# Substitutions in a nanobody against a DUF982 protein

The target was a DUF982 domain-containing protein from the Rhizobium/Agrobacterium group.

Target sequence: MMVIDTTFKPVWPVPVRIKTAAGSSAHVRGPEDALQCMAHSWPTKQGTEFESAWLSCMRMLKRQARCDDAREAFVTAALKANVLVL

Starting nanobody, numbered sequentially along the chain: QVQLVESGGGLVQPGGSLRLSCAASGFTFSDYIMNWYRQVPGQGLEWVTSIFPSGGTYYADSVKGRFTVSRDNPKSTVSLQMNSLKPEDTGVYYCMAMSMRDFGAKHWGQGTQVTVSS

A model of the two together, with the target as the first chain:
Amino acid sequence: MMVIDTTFKPVWPVPVRIKTAAGSSAHVRGPEDALQCMAHSWPTKQGTEFESAWLSCMRMLKRQARCDDAREAFVTAALKANVLVL
Amino acid sequence: QVQLVESGGGLVQPGGSLRLSCAASGFTFSDYIMNWYRQVPGQGLEWVTSIFPSGGTYYADSVKGRFTVSRDNPKSTVSLQMNSLKPEDTGVYYCMAMSMRDFGAKHWGQGTQVTVSS
């Protein structure tokens, strides 16, 4: 069984804001927040941008991807899904 | 009961090929991201490849062009075709299923040994 370091909770220098179902916004502070949003709040869980964001965030949590790459992939997915808030 | 059972590992010469298989049961296979990881001696667990329910495939740079992942949803199996094998590909290969609905729902197989040696 693979052991995940649950104490490693990286954050992005600048949170990403996304729309929520209630018409408010939420701050996505890092890859764990991003995966929660993609799992529970995304309008459509498909497409290259969504899949790349999911993998980049997962790999960042495992210290196998760069923070900047994961954030950029998430922003791209959020923009494509029309949930990004400027 | 959730089960993932890997098979197809073995000993092969450099430049050779192997095909790994992972048989899944106990969950809705078509809803899960299927993943291959490997444990190389002296290193941590390394992501190798993923295949999404959509059929989208993604690979680590170290295996691009040599490895091909595929899935057969009716048979609940995922396969890894490994070509042009190198000694650095030696390790225990694990199948992992990850839910897109419940981020915490991950299931691991027991692993299959791949040894690439002259």

The structures and binding changes we will look at all came from a prediction model, and none was measured.

## CDR3 near the target's Lys45 and Trp54

Let's begin in CDR3 with R101D, whose predicted effect was positive. The nanobody's Arg101 had only grazed the target's Ala39 and His40. Aspartate made a salt bridge with the target's Lys45 and a backbone hydrogen bond to His40. Elsewhere, framework Trp47 gained a backbone hydrogen bond to the target's Gln64, while the nanobody's Met100 lost contact with Phe50. Removing a positive charge near a lysine plausibly helped, whether or not the bridge itself mattered. This candidate became the current lead.

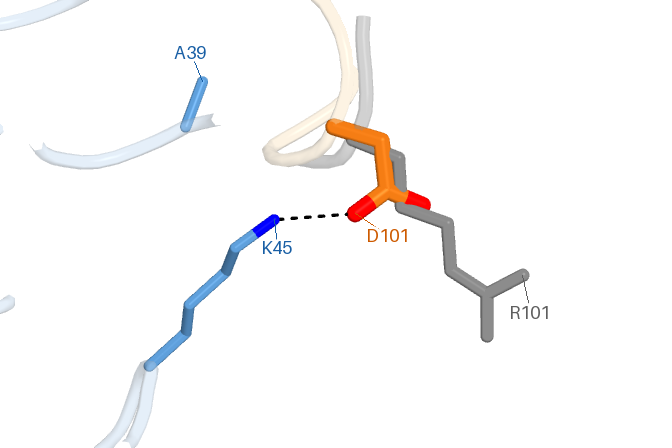
R101D beside the target's Ala39 and Lys45, with the old side chain in gray, the new one in orange and target residues in blue. Here and below, any dashes link polar atoms that lie close in one sampled model; the text follows the consensus of the predictions, so the two can differ.

Next door, M100L ranked far worse. Methionine had rested against the target's Trp54, whereas leucine made a backbone hydrogen bond to it in a shifted pose. The new bond to Gln64 disappeared, as did the packing of the nanobody's Ser50 and Phe52 on the target's Leu55. Perhaps branched leucine could not settle where flexible methionine had.

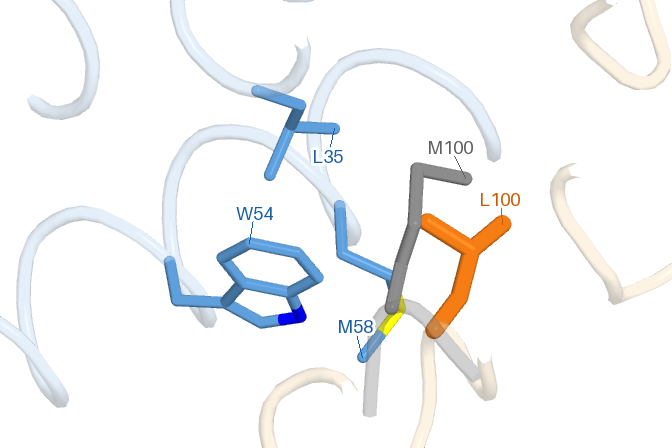
M100L with the target's Leu35, Trp54 and Met58, the old binder laid onto the new pose.

## CDR2 and CDR1 along the target's Glu51 and Leu55

In CDR2, G56R had a strongly negative predicted effect. Glycine had sat just within reach of the target's Glu51. Arginine instead formed salt bridges with the target's Glu32 and Asp33, with the nanobody in a different pose. In this sequence, the added charge seems to have favored a competing acidic patch.

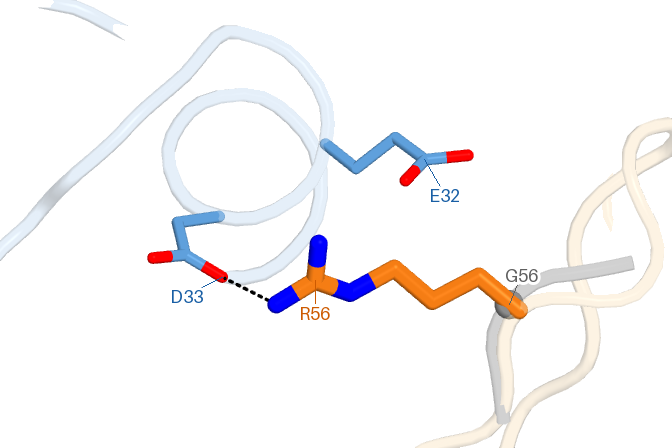
G56R with the target's Glu32 and Asp33, the old binder laid onto the new pose.

S50V, also in CDR2, ranked far below the current lead. Serine had lain against the target's Leu55, and with valine the model could not place the nanobody reliably. You might expect valine to suit a leucine neighbor, but the site may have needed serine's small size or its hydroxyl.

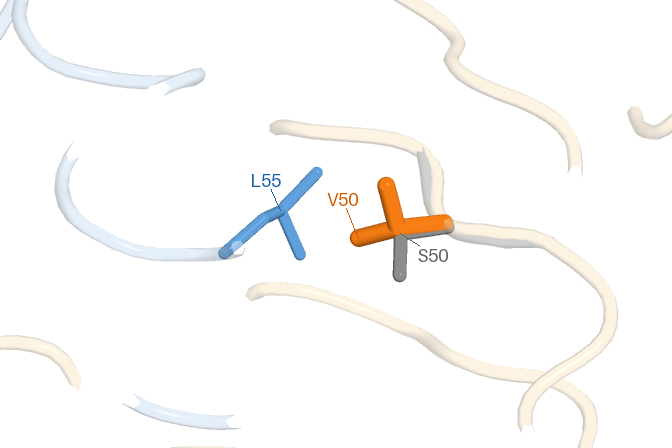
S50V beside the target's Leu55, the variant laid onto the earlier pose.

For F52L, the predicted effect was sharply negative. This CDR2 phenylalanine had spanned the target's Glu51, Trp54 and Leu55, and leucine left the binding pose uncertain. A broad, flat ring probably covered that stretch of helix in a way that a smaller aliphatic group could not.

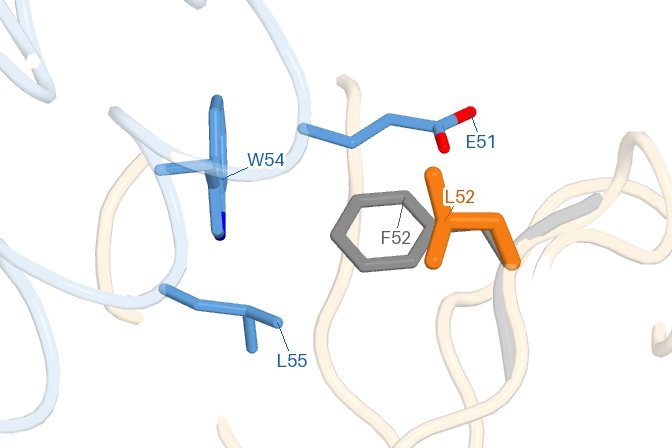
F52L with the target's Glu51, Trp54 and Leu55, the variant laid onto the earlier pose.

Over in CDR1, I33P ranked much worse. Isoleucine had leaned on the target's Trp54, and the proline candidate gave no dependable complex. Proline has less reach and constrains the backbone, and either property could have disturbed that contact.

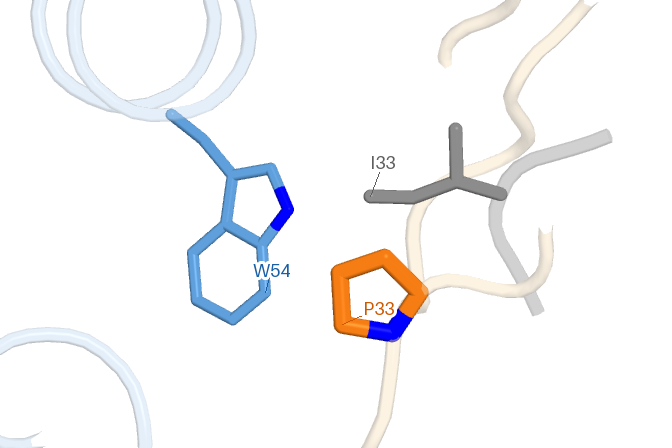
I33P beside the target's Trp54.

## Around the target's Leu35, Trp54 and Met58

Back in CDR3, D102Y+F103V left the ranking essentially unchanged. Neither aspartate nor tyrosine at 102 kept a steady hold on the target. Phe103 had touched the target's Glu32, Leu35, Gln36 and Trp54, while valine reached only Leu35 and Gln36. The large ring therefore looked dispensable, at least alongside Tyr102. The current lead stayed as it was.

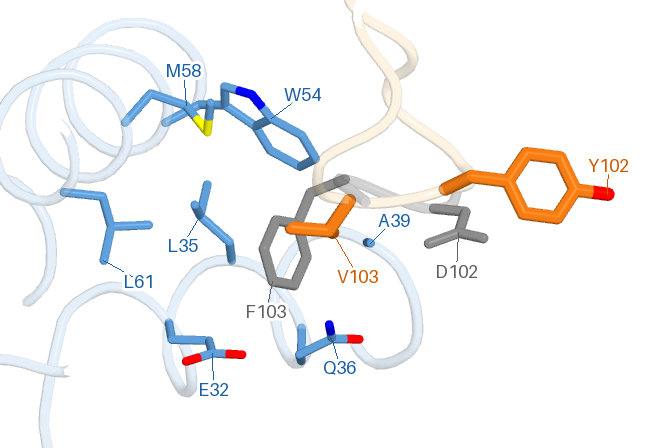
D102Y+F103V with target residues including Glu32, Leu35, Gln36 and Trp54.

S54I+F103W came out far worse in the ranking. The nanobody's Ser54, in CDR2, had hydrogen-bonded to the target's Glu51, which isoleucine's side chain cannot do. Tryptophan meanwhile added bulk where Phe103 had met Leu35 and its neighbors. No trustworthy pose emerged, and we cannot tell which substitution was responsible.

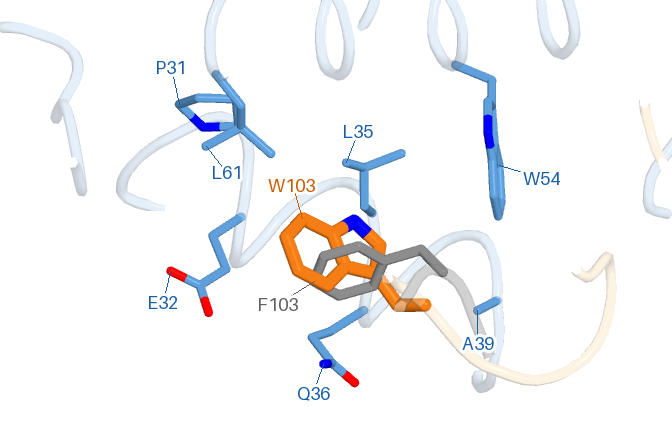
F103W with target residues including Leu35, Gln36 and Trp54, the variant laid onto the earlier pose.

With S50M, the predicted effect was heavily negative. In place of serine's contact with the target's Leu55, there was no well-defined complex at all. Branched valine and flexible methionine had now fared alike, suggesting that this position preferred something small or polar.

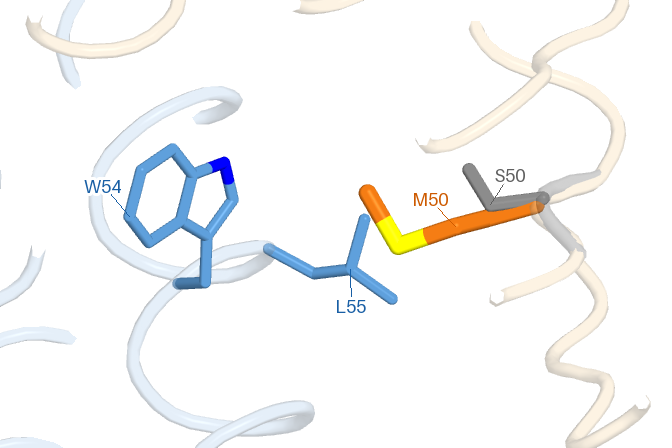
S50M with the target's Trp54 and Leu55, the variant laid onto the earlier pose.

The CDR3 pair M98L+D101E ranked far worse than the current lead. Met98 had packed against the target's Trp54 and Met58, and Asp101 had engaged His40 and Lys45. Both substitutions look conservative, yet the model no longer settled on a pose. Leucine's branching or glutamate's extra length might have been the trouble, but the pair did not separate them.

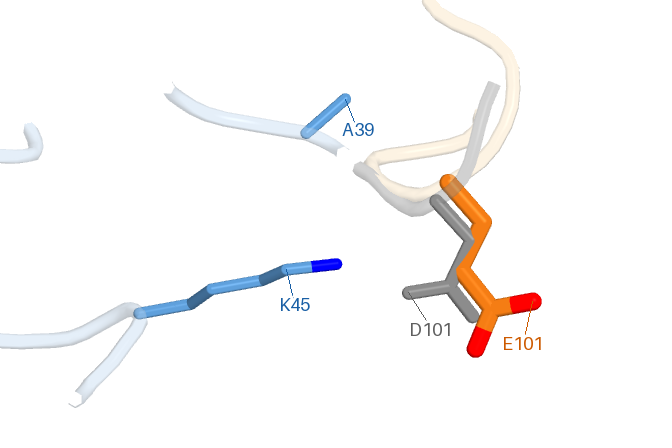
D101E near the target's Ala39 and Lys45.

F103K had a large negative predicted effect. Phenylalanine's contacts around the target's Leu35 and Trp54 gave way to an uncertain placement of the whole nanobody. Those nonpolar residues would presumably make poor surroundings for a charged amine, even with the target's Glu32 nearby.

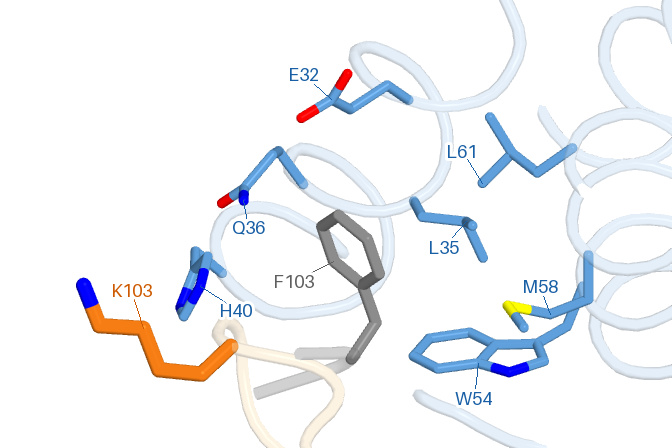
F103K with target residues including Glu32, Leu35 and Trp54, the variant laid onto the earlier pose.

At the same position, F103P ranked far better. Proline kept the contacts with the target's Leu35 and Trp54, gave up Glu32 and Gln36, and picked up Ala39. The nanobody's Met100 also regained its packing on the target's Phe50. A compact nonpolar ring apparently suited this patch, and proline may have steadied CDR3 as well. The current lead now carried R101D+F103P.

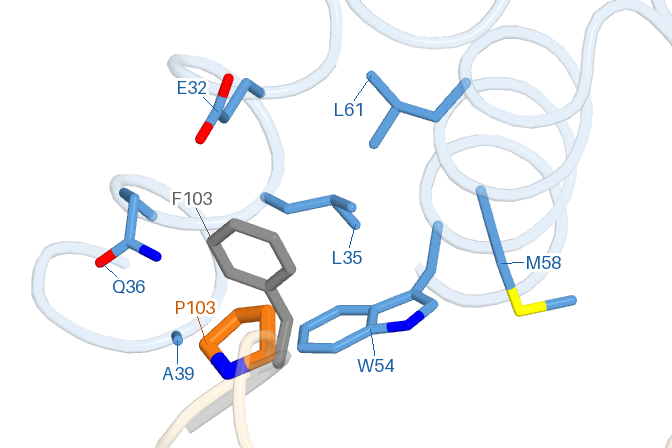
F103P with target residues including Leu35, Ala39 and Trp54.

## The target's Glu51, Lys62 and neighboring sites

For G56R+K106E, the predicted effect was positive. This time Arg56 lay against the target's Gly47 and formed a salt bridge with Glu51, which glycine had scarcely reached. In CDR3, Lys106 had lacked a steady partner, whereas glutamate paired with the target's Lys62. Framework Tyr37 also packed against that lysine, though the nanobody's Ser50 and Phe52 let go of Leu55, and Met100 of Phe50.

Remember that G56R had ranked far worse without Pro103 and Glu106. Those residues may have helped hold a pose in which arginine could reach Glu51, but we cannot divide the gain between the two new substitutions. Both passed into the current lead.

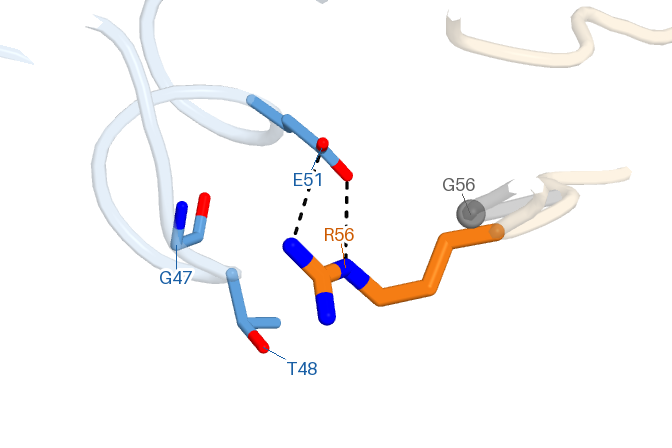
G56R with the target's Gly47, Thr48 and Glu51.

Y58I+S99N ranked worse. In CDR2, Tyr58 had hydrogen-bonded to the target's Glu51 and packed against both it and Leu55, while isoleucine kept only Leu55. At CDR3 position 99, serine and asparagine alike just brushed the target's Trp54. The nanobody's Arg56 traded Gly47 for packing on Thr48 and Glu51, and Met100 returned to Phe50. Losing tyrosine's hold on Glu51 is the likelier explanation, although it was not tested alone.

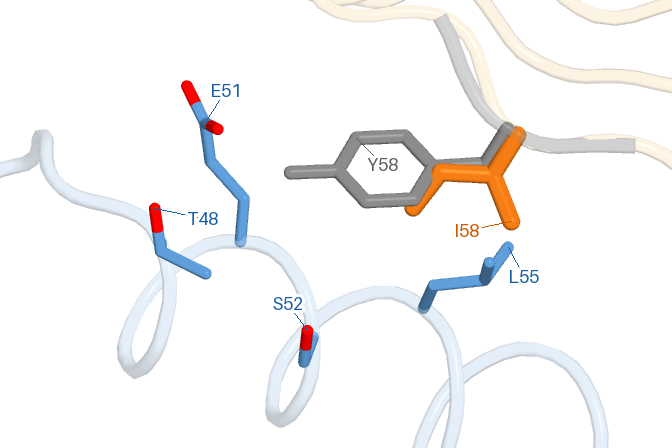
Y58I with the target's Thr48, Glu51, Ser52 and Leu55.

D101S made no appreciable difference to the ranking. Aspartate's salt bridge with the target's Lys45 was lost, and serine only skimmed Ala39, His40 and Lys45. The nanobody's Arg56 gained contact with the target's Thr48, and Met100 with Phe50, which may have compensated. Alternatively, the earlier benefit at 101 came mostly from removing arginine. The current lead kept aspartate.

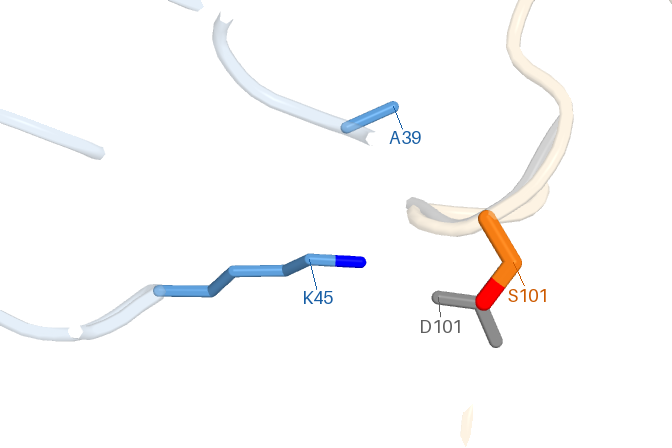
D101S beside the target's Ala39 and Lys45.

M98V ranked about level with the current lead. Methionine had packed against the target's Trp54 and Met58, while the shorter valine made only a glancing contact with Met58. The contacts did not explain why that loss cost so little. Methionine was retained.

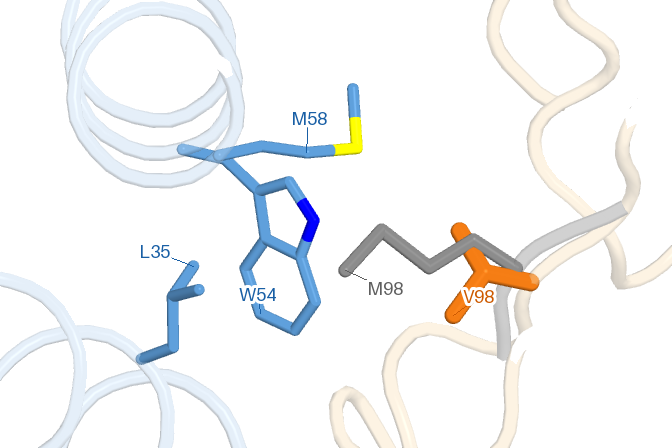
M98V with the target's Leu35, Trp54 and Met58.

## The whole interface

The best design overall carried G56R+R101D+F103P+K106E. It ranked far better than the starting nanobody, and its interface was predicted with confidence.

Final sequence: QVQLVESGGGLVQPGGSLRLSCAASGFTFSDYIMNWYRQVPGQGLEWVTSIFPSGRTYYADSVKGRFTVSRDNPKSTVSLQMNSLKPEDTGVYYCMAMSMDDPGAEHWGQGTQVTVSS

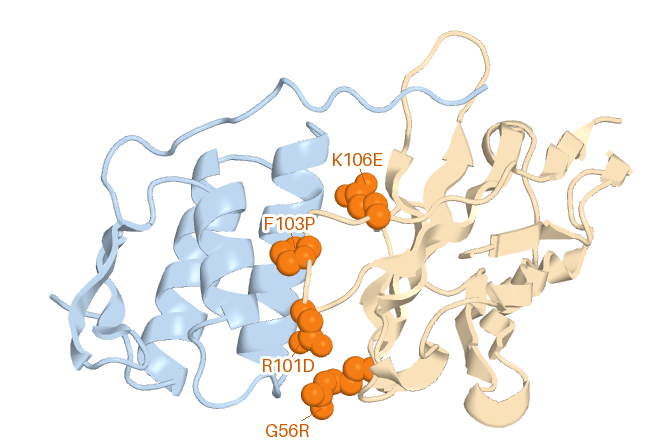
The final complex, with the target in pale blue, the binder in pale orange and side chains that differ from the start as orange spheres.

So what did this target want from a binder? The predictions favored nonpolar cover for the target's Trp54, supplied by the nanobody's Ile33, Phe52, Met100 and Pro103. Shape seemed to matter, with an aromatic ring preferred at 52, flexible methionine at 100 and compact proline at 103. Position 98 accepted valine as well as methionine. The framework extended the modelled interface, with Trp47 on the target's Leu55 and Arg59, and Trp108 on Met2, Ile4 and Lys62.

Around that center, the predictions favored complementary polar groups. The target's Glu51 received hydrogen bonds from the nanobody's Ser54 and Tyr58 and a salt bridge from Arg56, while the target's Lys62 paired with Glu106. Near the target's Lys45, aspartate at 101 was preferred to arginine, and serine later served about equally well.

The predictions argued against larger hydrophobic residues at nanobody position 50, proline at 33, leucine at 52 or 100, and lysine at 103. Stripping hydrogen-bond donors from around the target's Glu51 also looked risky, though that evidence came only from paired substitutions. And they favored arginine at 56 only in the company of Pro103 and Glu106, so a new charge is best judged together with the sequence and pose around it.